Side-chain changes in a nanobody designed against a glyoxalase

The target was a glyoxalase from Bacteroidota, or possibly one domain of it.

Target sequence: MNVARIKETCIYVTNLQTAKTFYNTMLRLPLISFVEERHVFFRAGESVLLCFVAAKTLQEKELPPHGASGPVHFAFEVESNEYDKTLWEVKEAGIEILHEHNWDGHHRSFYFHDPDKNLLEVIEEGLWEADVE

Starting nanobody, numbered sequentially along the chain: EVQLVESGGGLVQPGRSLTLSCAASGFSVSDSVMGWYRQAPGKQRELVALIFDDYINYADSVKGRFTISRDNAKNSIYLQMNSLRPEDTALYYCAKVVKEEDGGTSSLEHYWGQGTQVTVSS

The two are predicted to dock like this:
């Protein structure tokens, strides 16, 4: 299997409008689709963030059913020159930063919660690429 | 026309409580991202509390002491401030937070009220 990337990150949310406000309005991810009682989808660079109502998708008939409950973790990557601006913008949106971490003196992450307590991370580009040698 | 009118500020002793109110007009608070911000002399304006839909968030410095709430029938938000400290002394602002689009980019902008002064002093 010759994989280019993970294309879809899927999470389950309790309130679609709250998720839309958080990811589209506050975090400014472009909105792709909103379907009442089912989902809200966002663009995240070359990938997509898919937010579902688990009760609906577990009853899916035309596609395989899926669902989960409880908080999960995922990360957005930003360019190195966007990291400080992104951190400032998330703070200005009124989102509490739970932790900032410096992995190796050059590559950083910061963490925060979404409305369902999923743990979001913004990681600075370069950490995972630095292990080439 | 978006208008925000804060009230309820005053001079209080440390350890006491105040309730701030923000009456909104020209839009519905139930459909909006609303917040309380504060600015101490010589400092930058900082978030105190944020509310939208079923989401509420607080600055670390006020968690457990302050409570934001919303009354949709009165089109208002409130800030209950308990256990006040001298460090809470500031001009308190109500805000509506909006996303603005500009040629494929976006930013967060604020509509501010005039502010209400809270002074915590012995």
């Amino acid at each position: 299997m010759n994989v280019a990337r993970i294309k879809e990150t899927c999470i389950y949310v309790t309130n679609l409008q709250t998720a839309k406000t958080f990811y589209n309005t506050m975090l400014r991810l472009p909105l792709i689709s909103f379907v009442e009682e089912r989902h809200v989808f966002f663009r995240a660079g070359e990938s997509v963030l898919l937010c579902f109502v688990a009760a609906k998708t577990l009853q899916e008939k035309e596609l395989p059913p899926h669902g989960a409950s409880g908080p999960v973790h995922f990360a957005f990557e930003v360019e190195s020159n966007e990291y400080d601006k992104t951190l400032w913008e998330v703070k200005e949106a009124g989102i509490e930063i739970l932790h900032e971490h410096n992995w190796d003196g050059h590559h950083r992450s910061f963490y925060f919660h979404d409305p369902d307590k999923n743990l979001l991370e913004v990681i600075e580009e370069g950490l995972w690429e630095a292990d080439v040698e | 026309e978006v208008q925000l009118v804060e009230s309820g500020g005053g001079l209080v002793q440390p350890g006491r409580s105040l309730t701030l109110s923000c009456a909104a007009s020209g839009f519905s608070v139930s459909d909006s991202v609303m917040g309380w911000y504060r600015q101490a002399p010589g400092k930058q304006r900082e978030l105190v509390a944020l509310i939208f839909d079923d989401y509420i968030n607080y600055a670390d410095s006020v968690k457990g002491r302050f409570t934001i709430s919303r009354d949709n029938a009165k089109n208002s938000i409130y800030l209950q401030m308990n256990s006040l400290r001298p460090e809470d002394t500031a001009l308190y602002y109500c805000a509506k937070v909006v996303k603005e689009e500009d040629g494929g980019t976006s930013s967060l902008e604020h509509y501010w009220g005039q502010g209400t002064q809270v002074t915590v002093s012995s």

All structures and shifts in binding described here were computed, and none was measured.

1. The first mutant was Phe52→Ser/Leu108→Gln. In the starting design, which served as the first template, Phe52 of CDR2 lay against target Thr21, Phe22 and Met26, and Leu108 of CDR3 against target Met26 and Ala93. In predicted binding, the advantage went to the template by a wide margin. The mutant could not be placed reliably on the target. Two hydrophobic neighbours of target Met26 had become polar together, which probably left that patch poorly covered.

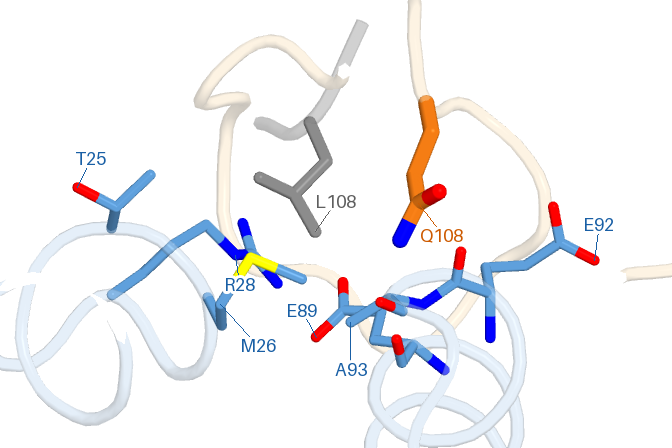
Leu108→Gln is overlaid on the template's pose, with the old side chain gray, the new one orange and target residues, including Met26 and Ala93, blue. Each close-up shows one of several predicted models, with close polar atoms joined by dashes; the text follows the consensus of the predictions, so the two can differ.

2. Phe52→Tyr/His110→Arg changed the same ring, along with a CDR3 histidine that only grazed target Glu92. Predicted affinity improved over the template. Tyr52 kept the contacts with target Thr21 and Met26, though not Phe22, and Arg110 formed a hydrogen bond to the backbone of target Glu92. Arginine's longer reach may have helped, as may a ring with a polar tip, but their contributions were not separated. This mutant became the template, carrying both changes forward.

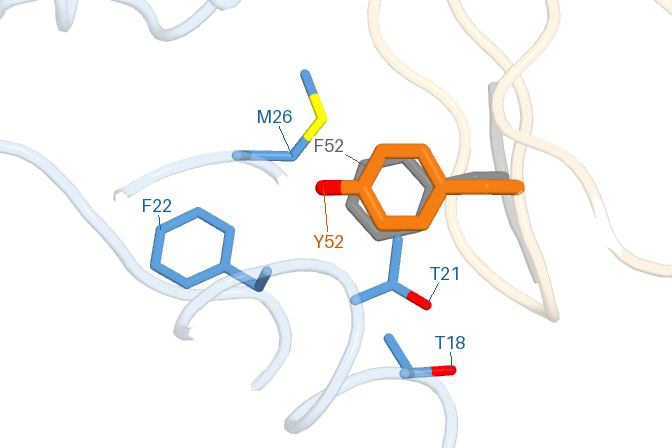
Phe52→Tyr is shown among target Thr18, Thr21, Phe22 and Met26.

3. Leu50→Val shortened a CDR2 side chain that made only light contact with target Met26, Ala93 and Gly94. Predicted affinity went down sharply, and no dependable binding arrangement emerged. Such slight contacts did not explain so large a loss. Leucine may have supported neighbouring binder residues in a way that the shorter, β-branched valine could not.

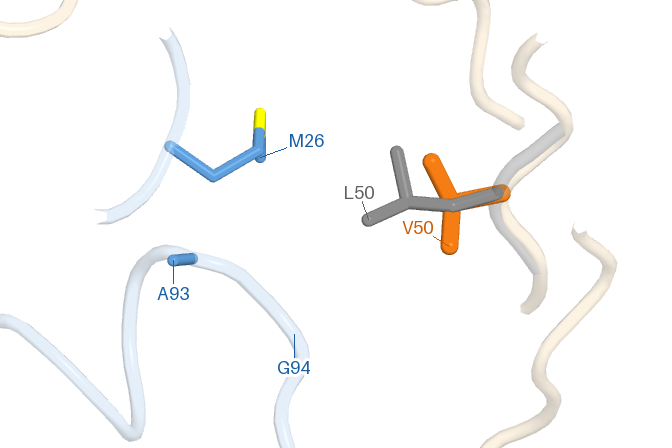
Leu50→Val is overlaid on the template's pose near target Met26, Ala93 and Gly94.

4. Asp53→Gly/Lys99→Gly removed two side chains. Asp53 of CDR2 had rested on target Gln17 and Thr18 and hydrogen-bonded to Thr21, while Lys99 of CDR3 had hydrogen-bonded to target Asn24 and lain along Asn24, Thr25 and Arg28. The modelled hold on the target was much looser, and the binder's position was uncertain. Lost contact surface and more flexible loops were both plausible causes, at either site.

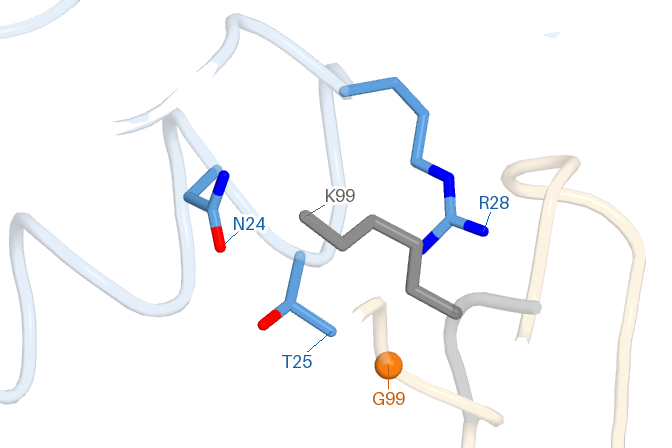
Lys99→Gly is shown with target Asn24, Thr25 and Arg28.

5. Val33→Ala/Tyr52→Phe trimmed a CDR1 residue that touched target Met26 and took the hydroxyl off the ring beside target Thr21 and Met26. The mutant was expected to bind far less strongly than the template. It gave no trustworthy complex. Alanine may have left a gap beside the methionine, but the return to Phe52 could also have contributed.

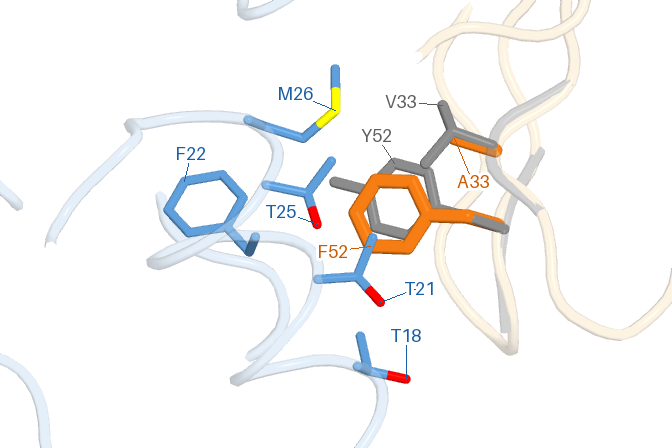
Val33→Ala/Tyr52→Phe is overlaid on the template's pose near target Thr21, Phe22 and Met26.

6. Asp53→Tyr put an aromatic ring in place of the carboxylate that sat against target Gln17 and Thr18 and hydrogen-bonded to Thr21. The comparison of predicted binding strongly favored the template. Tyr53 still touched target Gln17 and Thr18, but the bond to Thr21 was gone, and the binder's neighbouring Asp54 lost its hydrogen bond to target Asn15. Accommodating the hydroxyl-tipped ring may have disturbed this stretch of CDR2.

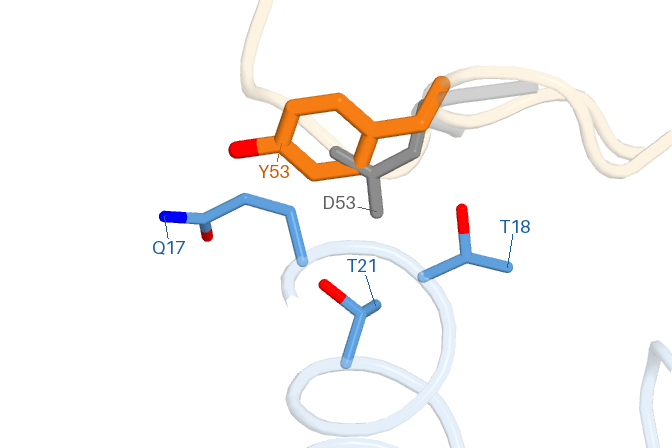
Asp53→Tyr is shown with target Gln17, Thr18 and Thr21.

7. Leu50→Ile/Ser106→Asn altered the leucine that skimmed target Met26, Ala93 and Gly94, and a CDR3 serine that leaned on target Arg28 and made a backbone hydrogen bond to it. Computed affinity declined steeply from the template, with no well-defined complex. Isoleucine matches leucine in size and hydrophobicity, so any cost at position 50 probably came from shape. The bulkier Asn106 could equally have been involved.

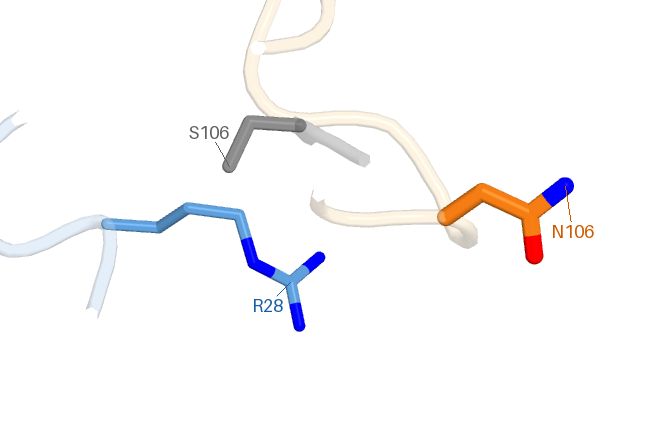
Ser106→Asn is overlaid on the template's pose beside target Arg28.

8. In Asp54→Ser/Val97→Glu, the CDR2 aspartate had hydrogen-bonded to target Asn15 and Thr18, while the CDR3 valine had just reached target Met26. Predicted affinity fell a long way, and the new contacts could not be assigned. Serine may have been too short to keep both bonds, and glutamate may have brought an unpaired charge to a hydrophobic patch.

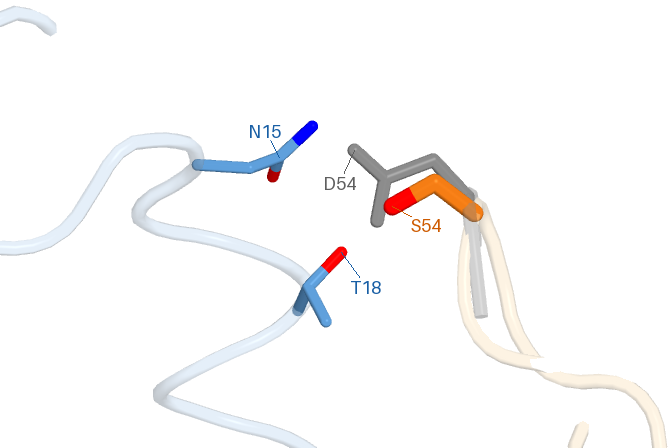
Asp54→Ser is overlaid on the template's pose near target Asn15 and Thr18.

9. Asp53→Gly/Lys99→Leu replaced the aspartate that hydrogen-bonded to target Thr21 and the lysine that did so to target Asn24. The predicted hold became much looser. Gly53 scarcely reached target Thr18, and Leu99 lay on target Thr25 and Arg28 without the bond to Asn24. Elsewhere, binder Tyr52 gained contact with target Thr18 and binder Leu108 with target Thr25, while binder Ser106 no longer rested against target Arg28. The added packing apparently did not make up for what was lost.

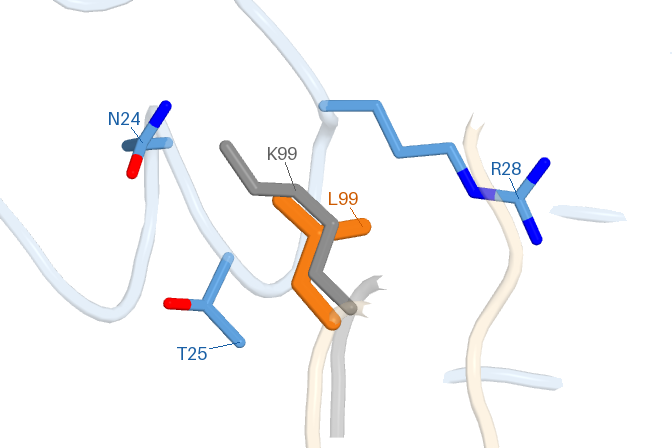
Lys99→Leu is shown with target Asn24, Thr25 and Arg28.

10. Leu50→Asp/Ser106→Thr changed the leucine at the edge of target Met26, Ala93 and Gly94 and the serine beside target Arg28. By prediction, this mutant bound far less strongly than the template. It settled into no convincing position. A carboxylate is costly to shield from water and probably suited the surroundings of position 50 poorly, although threonine's extra methyl group was not tested alone.

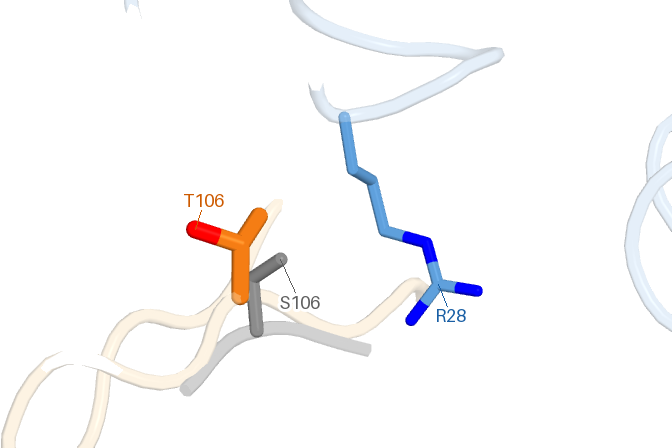
Ser106→Thr is overlaid on the template's pose beside target Arg28.

11. Lys99→Leu/Ser106→Glu changed two CDR3 residues that both touched target Arg28, the lysine also meeting target Asn24 and Thr25. The template had a large advantage in computed binding. Glutamate might in principle have paired with the arginine, but there was no reliable structure to support such a salt bridge. Loss of the lysine's hydrogen bond or crowding at position 106 could have accounted for the result.

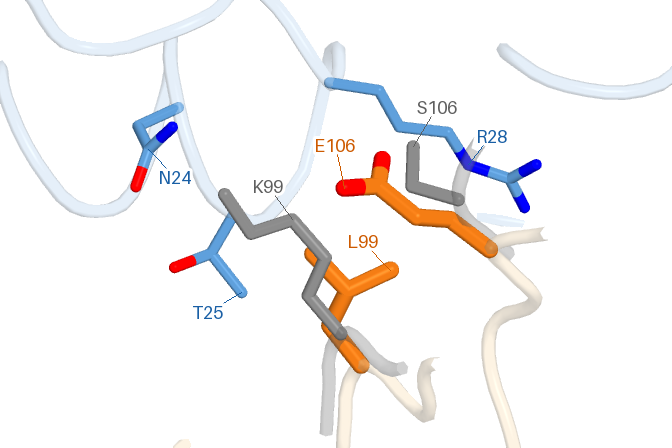
Lys99→Leu/Ser106→Glu is shown with target Asn24, Thr25 and Arg28.

12. Leu50→Thr/Leu108→Gly replaced two leucines near target Met26 and Ala93, the first in light contact and the second packed against them. Predicted affinity showed a severe decline from the template, and the binding geometry was unresolved. Together the changes probably stripped too much nonpolar surface from this part of the interface.

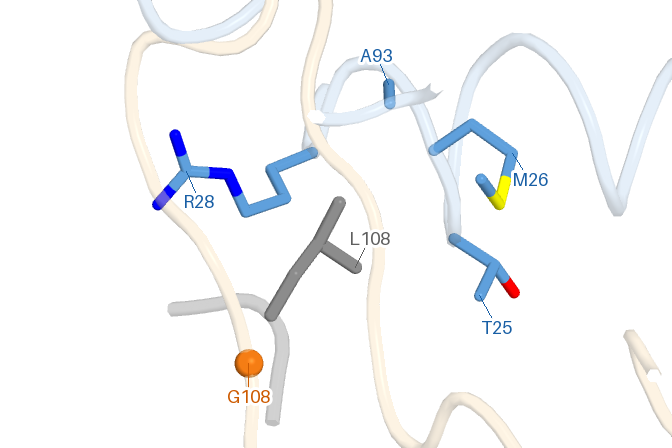
Leu108→Gly is overlaid on the template's pose near target Thr25, Met26, Arg28 and Ala93.

13. Ser107→Glu/Arg110→His changed a CDR3 serine that brushed target Arg28 and the arginine that bonded to the backbone of target Glu92. Predicted affinity dropped markedly, with no credible placement of the binder. The return to histidine probably gave up that hydrogen bond, but the effect of the new acid at position 107 could not be told apart from it.

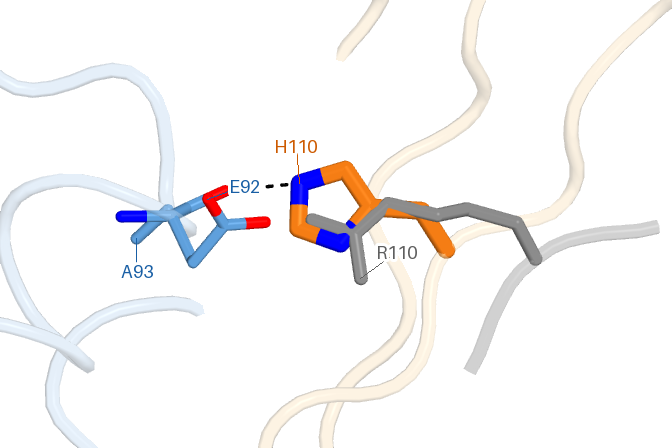
Arg110→His is shown with target Glu92 and Ala93.

14. Asp54→Leu/Asn57→Leu made two polar CDR2 residues hydrophobic. Asp54 had hydrogen-bonded to target Asn15 and Thr18, and Asn57 to the backbone of target Gly94. The computed hold loosened greatly, and no clear interface remained to inspect. Leucine resembles both residues in outline, but its side chain cannot form hydrogen bonds, which was the likely problem at one or both sites.

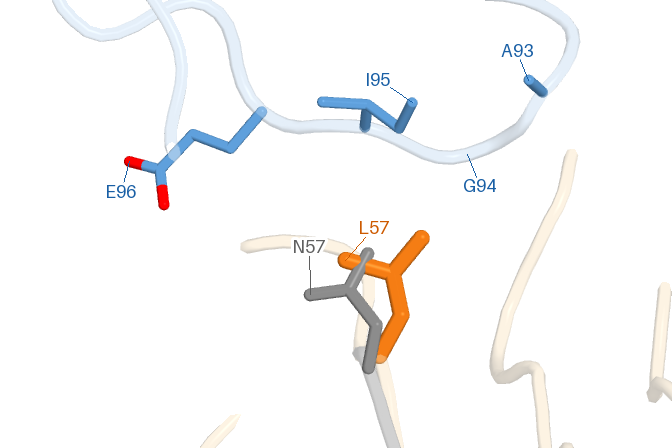
Asn57→Leu is overlaid on the template's pose near target Ala93, Gly94, Ile95 and Glu96.

15. Asp53→His/Ser107→Gln replaced the aspartate facing target Gln17, Thr18 and Thr21 and the serine at the fringe of target Arg28. The mutant was expected to bind much less strongly. Its orientation on the target was in doubt. The polar imidazole may have neither kept aspartate's hydrogen bond nor packed well enough to replace it, or position 107 may have had little room for a longer side chain.

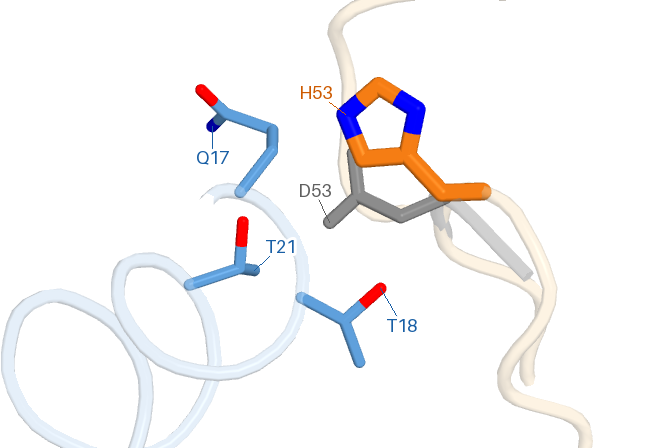
Asp53→His is overlaid on the template's pose near target Gln17, Thr18 and Thr21.

16. Asp53→Phe was a single change to the same residue, which lay on target Gln17 and Thr18 and hydrogen-bonded to Thr21. In predicted binding, the advantage went to the mutant. Phe53 rested on target Gln17 and Thr18 without the bond to Thr21, so that bond was dispensable. Tyrosine had made the same contacts, but with phenylalanine the binder's Asp54 kept its hydrogen bond to target Asn15. A plain ring probably covered the nonpolar parts of the helix surface without a hydroxyl to accommodate. This mutant became the template, adding Phe53 to Tyr52 and Arg110.

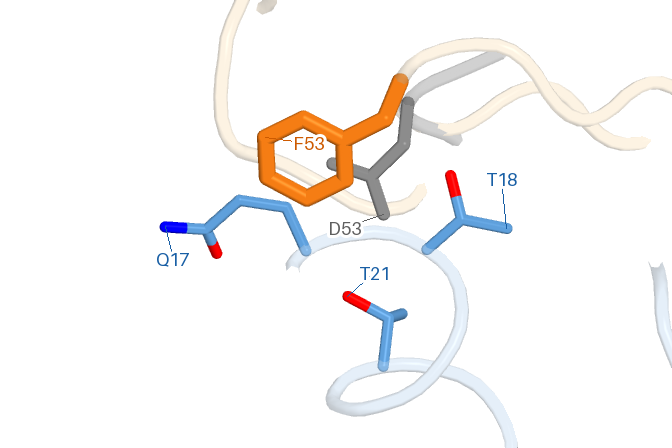
Asp53→Phe is shown with target Gln17, Thr18 and Thr21.

17. Tyr55→Thr replaced a CDR2 ring that lay against target Thr18 and Pro115. Predicted affinity declined heavily from the new template, and the complex could not be modelled with confidence. Aromatic rings pack well against proline, and threonine was probably too short to span the target's helix and the loop bearing Pro115.

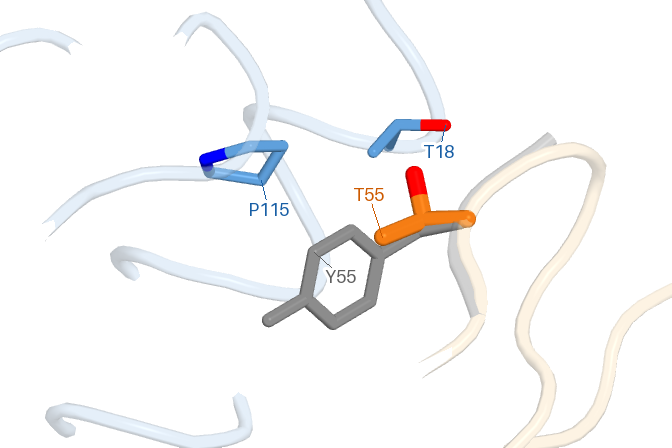
Tyr55→Thr is overlaid on the template's pose near target Thr18 and Pro115.

18. Leu108→Asn changed only the CDR3 leucine that covered target Met26 and Ala93. Predicted affinity went far down, leaving no dependable binding mode. Asparagine is of broadly similar size but polar, so the position appeared to need hydrophobic character. That reading also fitted the earlier double mutants containing Gln108 and Gly108.

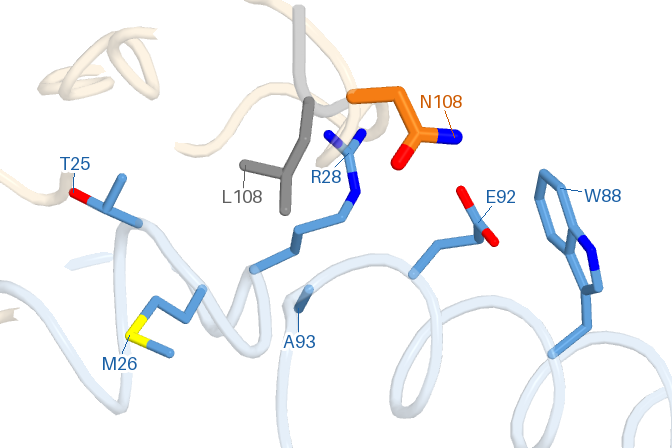
Leu108→Asn is shown with target residues including Met26, Trp88, Glu92 and Ala93.

The best design overall was mutant 16, which carried Phe52→Tyr/Asp53→Phe/His110→Arg. It was predicted to bind far better than the start, and its interface was modelled with confidence.

Final sequence: EVQLVESGGGLVQPGRSLTLSCAASGFSVSDSVMGWYRQAPGKQRELVALIYFDYINYADSVKGRFTISRDNAKNSIYLQMNSLRPEDTALYYCAKVVKEEDGGTSSLERYWGQGTQVTVSS

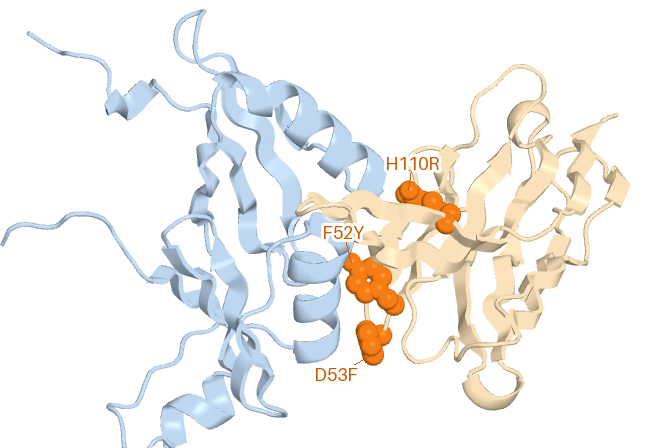
The whole final complex shows the target in pale blue and the binder in pale orange, with Tyr52, Phe53 and Arg110 as orange spheres.

The predictions favored a binder that surrounded target Met26 with hydrophobic surface, supplied by Val33, Tyr52 and Leu108, and that kept leucine at position 50 despite its slight contacts. They also favored aromatic rings around target Thr18, with phenylalanine at binder position 53 and tyrosine at 55. Single changes gave the firmest evidence, at positions 50, 53, 55 and 108.

Around this core, the favored design made hydrogen bonds from Asp54 to target Asn15 and Thr18, from Lys99 to target Asn24, from the Ser106 backbone to target Arg28, and from Asn57 and Arg110 to the target backbone at Gly94 and Glu92. These binder positions were changed only in pairs, so their individual worth remained uncertain. In the framework, which was never varied, Leu47 touched target Gly94 and Lys63 formed a salt bridge with target Glu96, close to the like charge of binder Asp60.

The predictions argued against shortening the side chain at 50 or 55, placing a polar residue at 108, or treating tyrosine as equivalent to phenylalanine at 53. Less directly, they disfavored glycine at contact positions, removal of the surrounding hydrogen-bonding side chains, and new acidic residues near target Met26 or Arg28.